A minibinder against a CHRD domain-containing protein

The starting design is a 77-residue minibinder with three helices, the first two of which lie against strands and neighboring loops of its target, a CHRD domain-containing protein from a Kofleriaceae bacterium. All structures here are computer models, and every binding outcome is a prediction drawn from them, not a measurement.

Target sequence: MRTFGNVMFVMAAVLVAGCGDDDDDDDDIIDNNNVTTFDVTLTPSQETPPCPAANPNATGTASISVADNDEFIRVNQLTFTNLSSPVTAAHIHQAPPGVAGPIVFPIDVNVVPFATVAFDAADFPNPVPEGVAPNFVAFTDAVRAGDTYINVHTEACPDGEIRAQIE

Starting binder sequence: QSAAEQFYDEILLMLVDGIQNSDMPANRAQARFQLENLYEGLGGEIDADEVDFDSPEEMRELKEDYRRRVREYLAAQ

Predicted complex (target, then binder):
Amino acid sequence: MRTFGNVMFVMAAVLVAGCGDDDDDDDDIIDNNNVTTFDVTLTPSQETPPCPAANPNATGTASISVADNDEFIRVNQLTFTNLSSPVTAAHIHQAPPGVAGPIVFPIDVNVVPFATVAFDAADFPNPVPEGVAPNFVAFTDAVRAGDTYINVHTEACPDGEIRAQIE
Amino acid sequence: QSAAEQFYDEILLMLVDGIQNSDMPANRAQARFQLENLYEGLGGEIDADEVDFDSPEEMRELKEDYRRRVREYLAAQ
Repeated sequence: MRTFGNVMFVMAAVLVAGCGDDDDDDDDIIDNNNVTTFDVTLTPSQETPPCPAANPNATGTASISVADNDEFIRVNQLTFTNLSSPVTAAHIHQAPPGVAGPIVFPIDVNVVPFATVAFDAADFPNPVPEGVAPNFVAFTDAVRAGDTYINVHTEACPDGEIRAQIE
Repeated sequence: QSAAEQFYDEILLMLVDGIQNSDMPANRAQARFQLENLYEGLGGEIDADEVDFDSPEEMRELKEDYRRRVREYLAAQ
């Protein structure tokens, strides 16, 4: 039995249990073949509440993949233009549409898209913020359910200028 | 053209619009920076200051090169 990934089981970044030690990956390889990908458009009107200082023409796009085996979340691309002021941060948050939620993962905007930014269970916040799924695996279910969002913060909009649900 | 290819085309169109039409020099500069970053992520390189974004000929060449790199990137995923 062969897999991509270095895990004791069939797949993922680590070879699954039940098969031997014929791994040929390094420890940080992420399997790109078994993901669900969400392509989303960030706008000021999706922020909650909309930032009064936001540039109405601000927009962004993002591509986010969730491993079908729950082992990682990857930001493939995050791009934005026409922001009101310099970008200060980008995050994945947990909340349904129209609700502001806590930060779950910070996104380094200077790395994406030069390289993808990936998160796994070791990156999950500890302690878990109130209103966030209790662990990384449950969080991947929240992403698939449309209960998470990506946003971009600026100097003029410290609570966020542009947002999209990941769906 | 796949849905993924269409999505990446929309990114290019957004960045080119930001370069051509943003009122603020900082927003035009940010769009140029992001285009260069996007190219790097696709395994390529571009100097956005060497492109004439008002030349139809250079825009056609940019789009063709970009789409080729996107197809290669997506095939390797």

On the binder's first helix, Phe7, Ile11 and Met14 cover a target surface rich in threonine, including Thr59, Thr61, Thr79 and Thr81. Binder Ser22, in a loop, hydrogen-bonds to the target's Asn82. The second helix runs from that asparagine past target Phe80 to the loop holding Pro113 and Phe114. Every mutation is in the binder, and each mutant is compared with the working design, the best one so far.

The first mutant combines S22Y and L38V. Ser22 makes the hydrogen bond to target Asn82, and Leu38 grazes target Pro113. Built from the starting design, this is the weaker predicted binder, and it is set aside. It has no reliable modeled placement. Tyrosine may be too long to replace serine's bond, or valine may fill too little space.

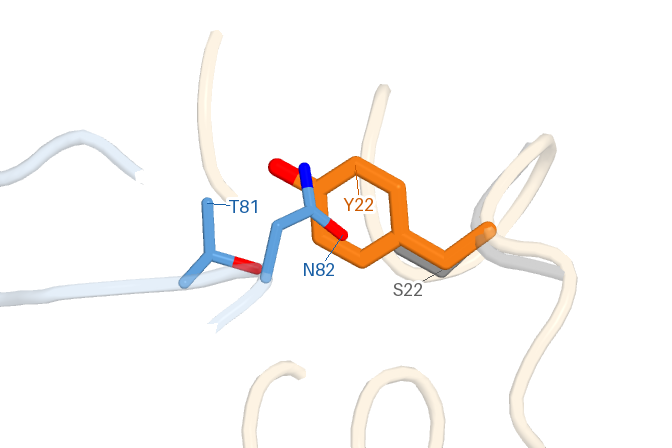
S22Y laid onto the earlier pose near target Thr81 and Asn82, with the old side chain gray, the new one orange and target residues blue. Only one of the repeated predictions is pictured each time, with dashes for its possible hydrogen bonds; a bond that most other predictions lack is treated as absent in the text.

I11V shortens a side chain that rests on target Thr61, Gln77 and Thr79. The mutant shows improved predicted binding and becomes the working design. The binder shifts, with Val11 keeping the Thr61 contact and binder Tyr8 now meeting target Gln77. Removing one carbon probably lets the helix settle differently while keeping a branched, nonpolar group against the threonine.

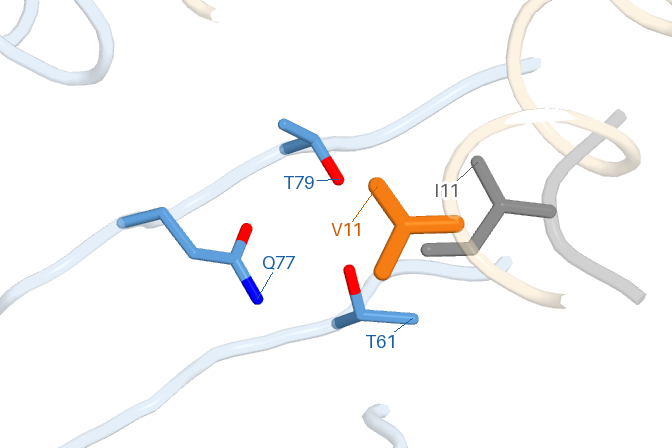
I11V beside target Thr61, Gln77 and Thr79.

Next come Y8F and Q77W. Tyr8 lies against the target's Gln77, while the binder's own Gln77, its final residue, brushes target Asn33 and Arg74. The modeled grip is far looser than before, so neither mutation is kept. With no dependable pose, either the missing tyrosine hydroxyl or the bulky terminal tryptophan could be responsible.

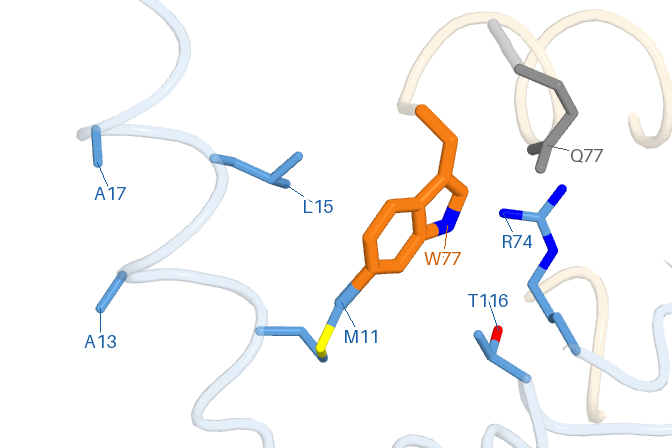
Q77W with target Met11, Ala13, Leu15, Ala17, Arg74 and Thr116.

Q6E, E10L, E40V and G41L change residues that have no consistent target contact in the working design. The predicted effect on binding is favorable, and all four are carried forward. Leu41 now reaches target Gln77, and Val40 lightly touches target Asn6 and Phe114. Glu6 and Leu10 stay clear, and as the pose moves, binder Leu15 loses contact with target Thr79. Leucine offers more packing surface than glycine and favors a helix, which is a plausible explanation, although the four mutations cannot be separated.

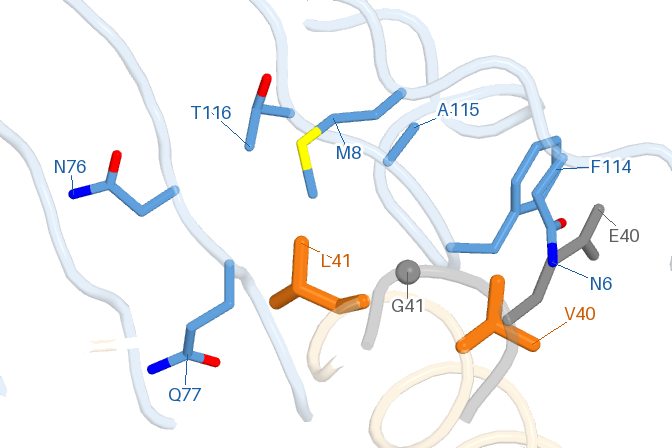
G41L and E40V near target Asn6, Gln77, Phe114 and Ala115.

V11Y and N27G alter the valine on target Thr61 and an asparagine that leans on target Asn82 and hydrogen-bonds to the backbone of Leu83. After these mutations, the predicted affinity is much lower, and the working design stands. No trustworthy pose emerges. Tyrosine may crowd a site that suits valine, while glycine removes the bonding side chain and could loosen the second helix.

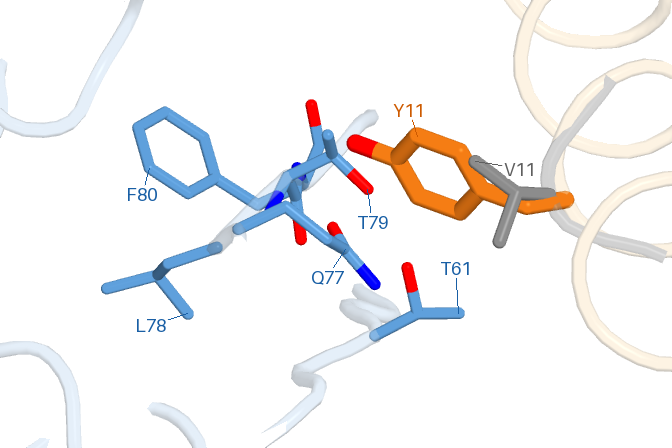
V11Y laid onto the earlier pose near target Thr61, Gln77 and Thr79.

Another mutant carries A4Q, V11A, M14Q and Q34N. On the target, Ala4 skims Asp39, Val11 meets Thr61, Met14 covers Thr59, Gly60 and Thr61, and Gln34 lies on Thr79 and Phe80, hydrogen-bonding to the latter's backbone. For target binding, the prediction is strongly unfavorable, and the set is dropped. Its placement is uncertain, but it plausibly strips nonpolar surface from the first helix and leaves position 34 too short for its bond.

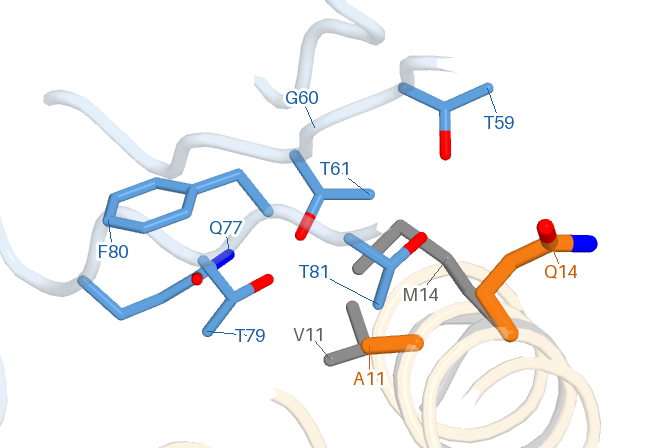
M14Q and V11A laid onto the earlier pose near target Thr59, Gly60, Thr61 and Thr79.

F7S, Y8D, N27K and E36Y follow. Phe7 spans target Asp39, Val40, Thr61 and Ala62, Tyr8 meets target Gln77, Asn27 holds target Asn82 and Leu83, and Glu36 has no regular partner. Made from the working design, this is by far the weaker predicted binder and goes no further. The model cannot place it reliably. Exchanging two aromatic rings for small polar groups is a likely cost, though lysine at 27 could also contribute.

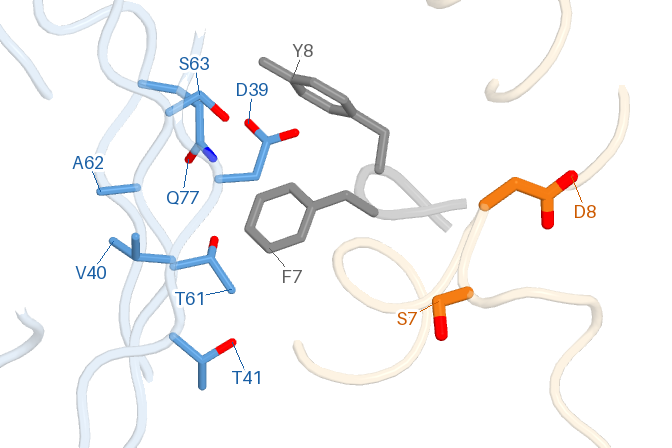
F7S and Y8D laid onto the earlier pose near target Asp39, Val40, Thr61, Ala62 and Gln77.

A31M and L41K replace an alanine just within reach of target Thr81 and the leucine against target Gln77. The mutant shows sharply reduced predicted binding and is discarded. It finds no well-defined pose. Lysine may bring a charge where leucine's nonpolar surface is useful, and methionine may need more room than alanine leaves.

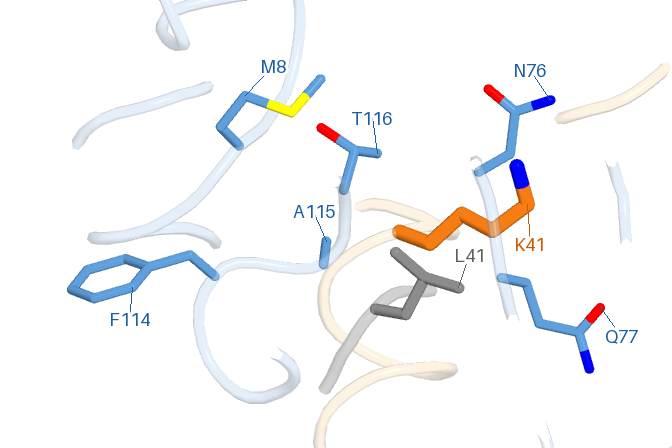
L41K near target Asn76, Gln77, Phe114 and Ala115.

In the mutant with F7N, E36D, E45N and A76I, only Phe7 starts with firm target contacts, across Asp39, Val40, Thr61 and Ala62. The predicted grip is much looser, and the working design is unchanged. In a shifted pose, Asn7 retains only target Asp39, binder Val11 picks up target Thr79, and the other new residues make no steady contact. The lost ring is the likeliest cause, since asparagine covers much less of the strands.

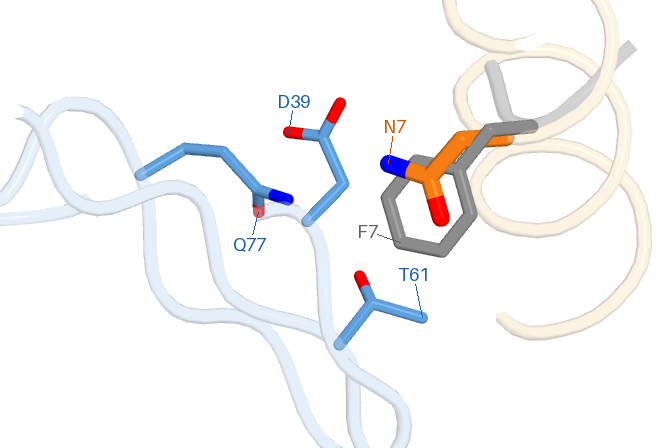
F7N near target Asp39, Thr61 and Gln77, with the old binder laid onto the new pose.

M14Y, on its own, replaces the methionine over target Thr59, Gly60 and Thr61. Its computed effect on binding is heavily unfavorable, so methionine stays. No convincing pose is found. Glycine's lack of a side chain leaves a shallow dip that a flexible methionine can follow, and a rigid ring probably fits it poorly.

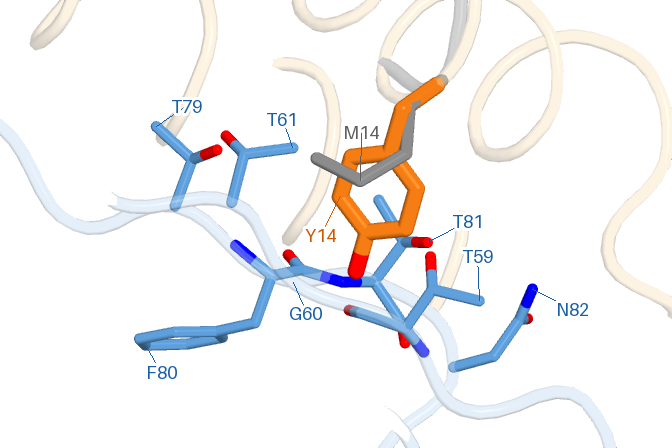
M14Y laid onto the earlier pose near target Thr59, Gly60, Thr61 and Thr81.

M14H and Q77Y change the same methionine and the terminal glutamine, which brushes target Asn32, Asn33, Arg74 and Asn76. With this pair, the predicted affinity is lower, and it is not adopted. The binder moves, leaving His14 on target Thr59 alone and Tyr77 against target Arg74. Binder Leu41 gains target Phe114 and Ala115, and binder Tyr73 hydrogen-bonds to the backbone of target Asn76. These gains apparently fail to offset another ring's poor fit at 14.

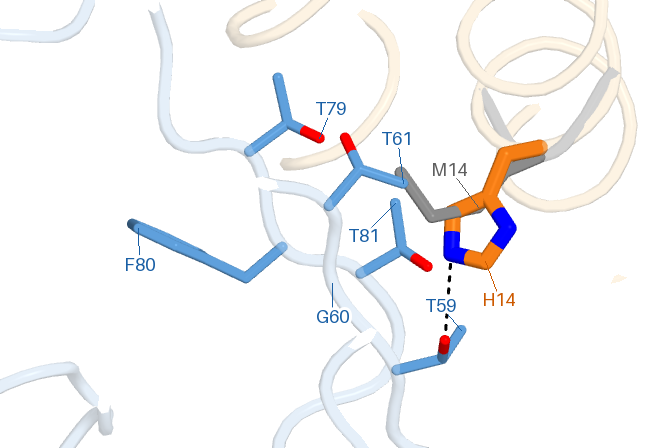
M14H near target Thr59, Gly60, Thr61 and Thr79.

Q30D and F33R replace a glutamine resting on target Phe80 and a phenylalanine with no lasting target contact. Toward the target, the prediction is strongly favorable, and this becomes the working design. Neither Asp30 nor Arg33 steadily touches the target. Elsewhere, binder Val11 and Leu15 meet target Thr79, and binder Leu41 forms a backbone-to-backbone hydrogen bond with target Phe114. The mutated residues' contacts do not explain the gain. Opposite charges about a turn apart might steady the helix, but that is conjecture.

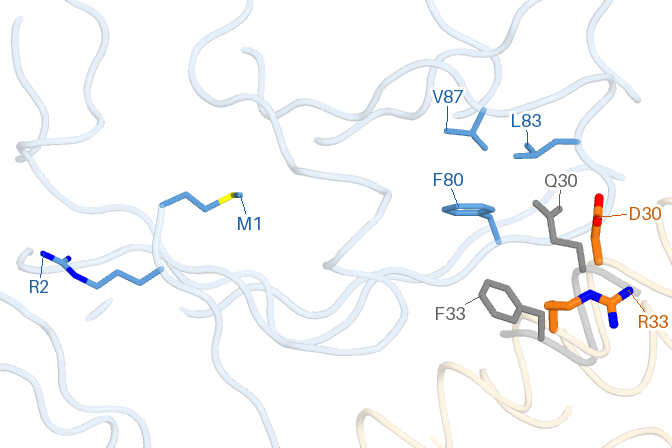
Q30D and F33R with target Met1, Arg2, Phe80, Leu83 and Val87.

The next mutant has F7L, N37F, L38E and Q77Y. On the target, Phe7 covers the patch around Ala62, Asn37 lies against Pro113 and Phe114, Leu38 grazes Gln77, Thr79 and Pro113, and the terminal glutamine hydrogen-bonds to Arg74. Derived from the new working design, it is a much weaker predicted binder and is left behind. Its pose is unresolved. A smaller group at 7, a bulkier one at 37 or a charge at 38 could each disturb the fit.

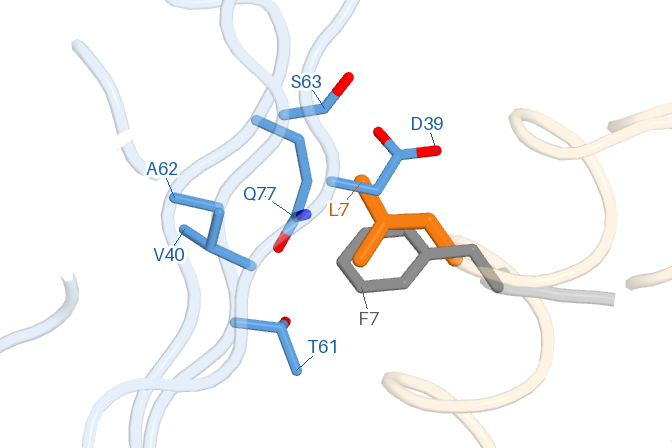
F7L laid onto the earlier pose near target Asp39, Val40, Thr61 and Ala62.

A31S, N37D, L38K and L42M all fall on the second helix. Ala31 skims target Thr81, Asn37 and Leu38 border target Pro113, and Leu42 has no stable target contact. This mutant shows greatly reduced predicted binding and is not retained. The model gives no secure placement. Charges at 37 and 38 may be costly beside the target's nonpolar proline and phenylalanine.

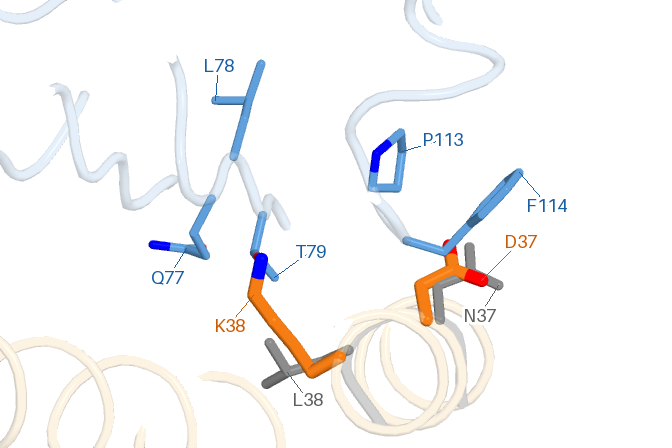
L38K and N37D laid onto the earlier pose near target Gln77, Thr79, Pro113 and Phe114.

L38A alone trims the leucine that lightly touches target Gln77, Thr79 and Pro113. The modeled grip is far looser than before, so leucine remains. No reliable pose results, and such faint contacts hardly account for so large a loss. Leu38 may fill space at the interface or brace the binder's helices, which would also fit the poorer predictions for mutants carrying valine, glutamate or lysine there.

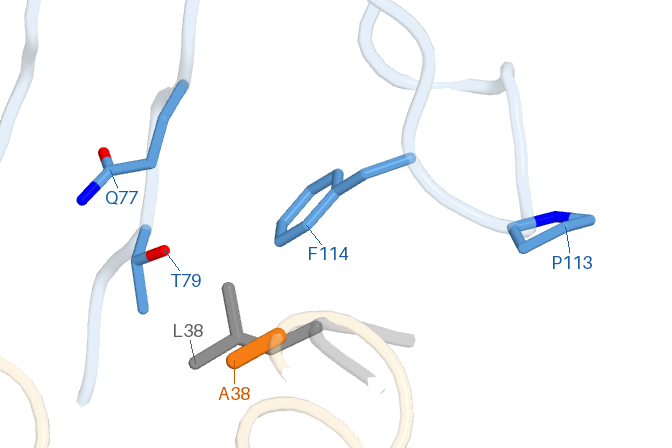
L38A near target Gln77, Thr79, Pro113 and Phe114.

N37E, L38S, L41F and A76R come together. Asn37 and Leu38 border target Pro113, Leu41 sits against target Gln77, Phe114 and Ala115 with its backbone bond to Phe114, and Ala76 brushes target Asn6. The predicted effect is very unfavorable, and none is kept. There is no clear pose. Losing Leu38 could be enough, so this says little about the other mutations individually.

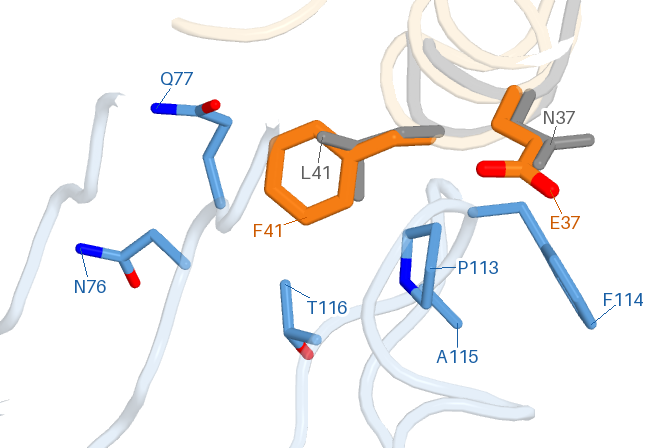
L41F and N37E laid onto the earlier pose near target Gln77, Pro113, Phe114 and Ala115.

L42R changes a leucine that has no consistent target contact. After it, the predicted affinity is much lower, and the working design is retained. Arg42 just reaches target Asn76 and Gln77, and the pose shifts. Binder Phe7 trades target Val40 for Ser63 and Gln77, and binder Asn27 regains its bond to the backbone of target Leu83. However, binder Val40 leaves target Phe114, and Leu41 leaves target Gln77. Leucine at 42 probably helps position this end of the helix.

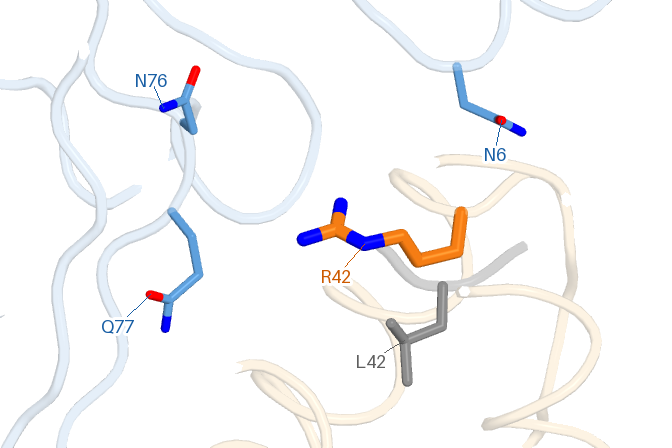
L42R near target Asn6, Asn76 and Gln77.

The best design overall carries Q6E, E10L, I11V, Q30D, F33R, E40V and G41L. Its predicted binding is far better than that of the starting design, and its interface is modeled with confidence.

Final binder sequence: QSAAEEFYDLVLLMLVDGIQNSDMPANRADARRQLENLYVLLGGEIDADEVDFDSPEEMRELKEDYRRRVREYLAAQ

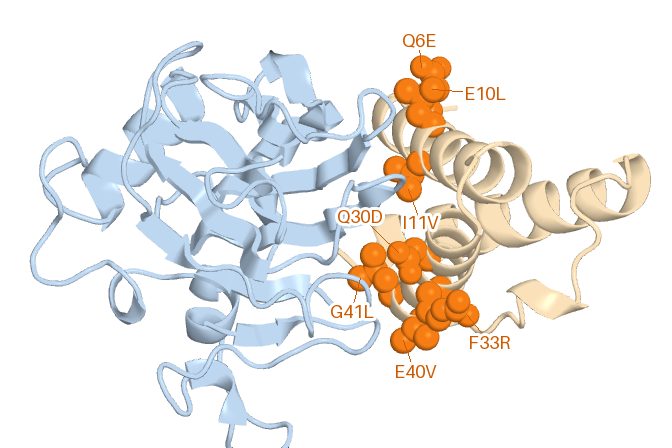
The whole final complex, with the target pale blue, the binder pale orange and the side chains that differ from the start as orange spheres.

The predictions favor a binder that covers the target's threonine-rich strands with well-fitted, largely nonpolar side chains. On the first helix, that means phenylalanine at 7 over target Asp39, Val40, Thr61 and Ala62, compact valine at 11 on Thr61 and Thr79, and flexible methionine at 14 across Thr59 to Thr61 and Thr79 to Thr81. Binder Tyr8 and Leu15 extend this surface to target Gln77 and Thr79.

On the second helix, the favored design sets neutral Asn37 and nonpolar Val40 and Leu41 against the target loop around Phe114, with leucines at 38 and 42 in apparent support. Aspartate at 30 and arginine at 33 are favored as a pair. Polar residues complete the interface, with binder Ser22 and Asn27 at target Asn82, Gln34 on target Thr79 and Phe80, and Tyr73 and the terminal glutamine hydrogen-bonding to target Asn76 and Arg74, respectively.

The clearest things to avoid, by these predictions, are tyrosine at 14, alanine at 38 and arginine at 42, each tested alone. Combined mutants also argue, less directly, against histidine or glutamine at 14, smaller residues at 7, tyrosine or alanine at 11, and charges at 37, 38 or 41.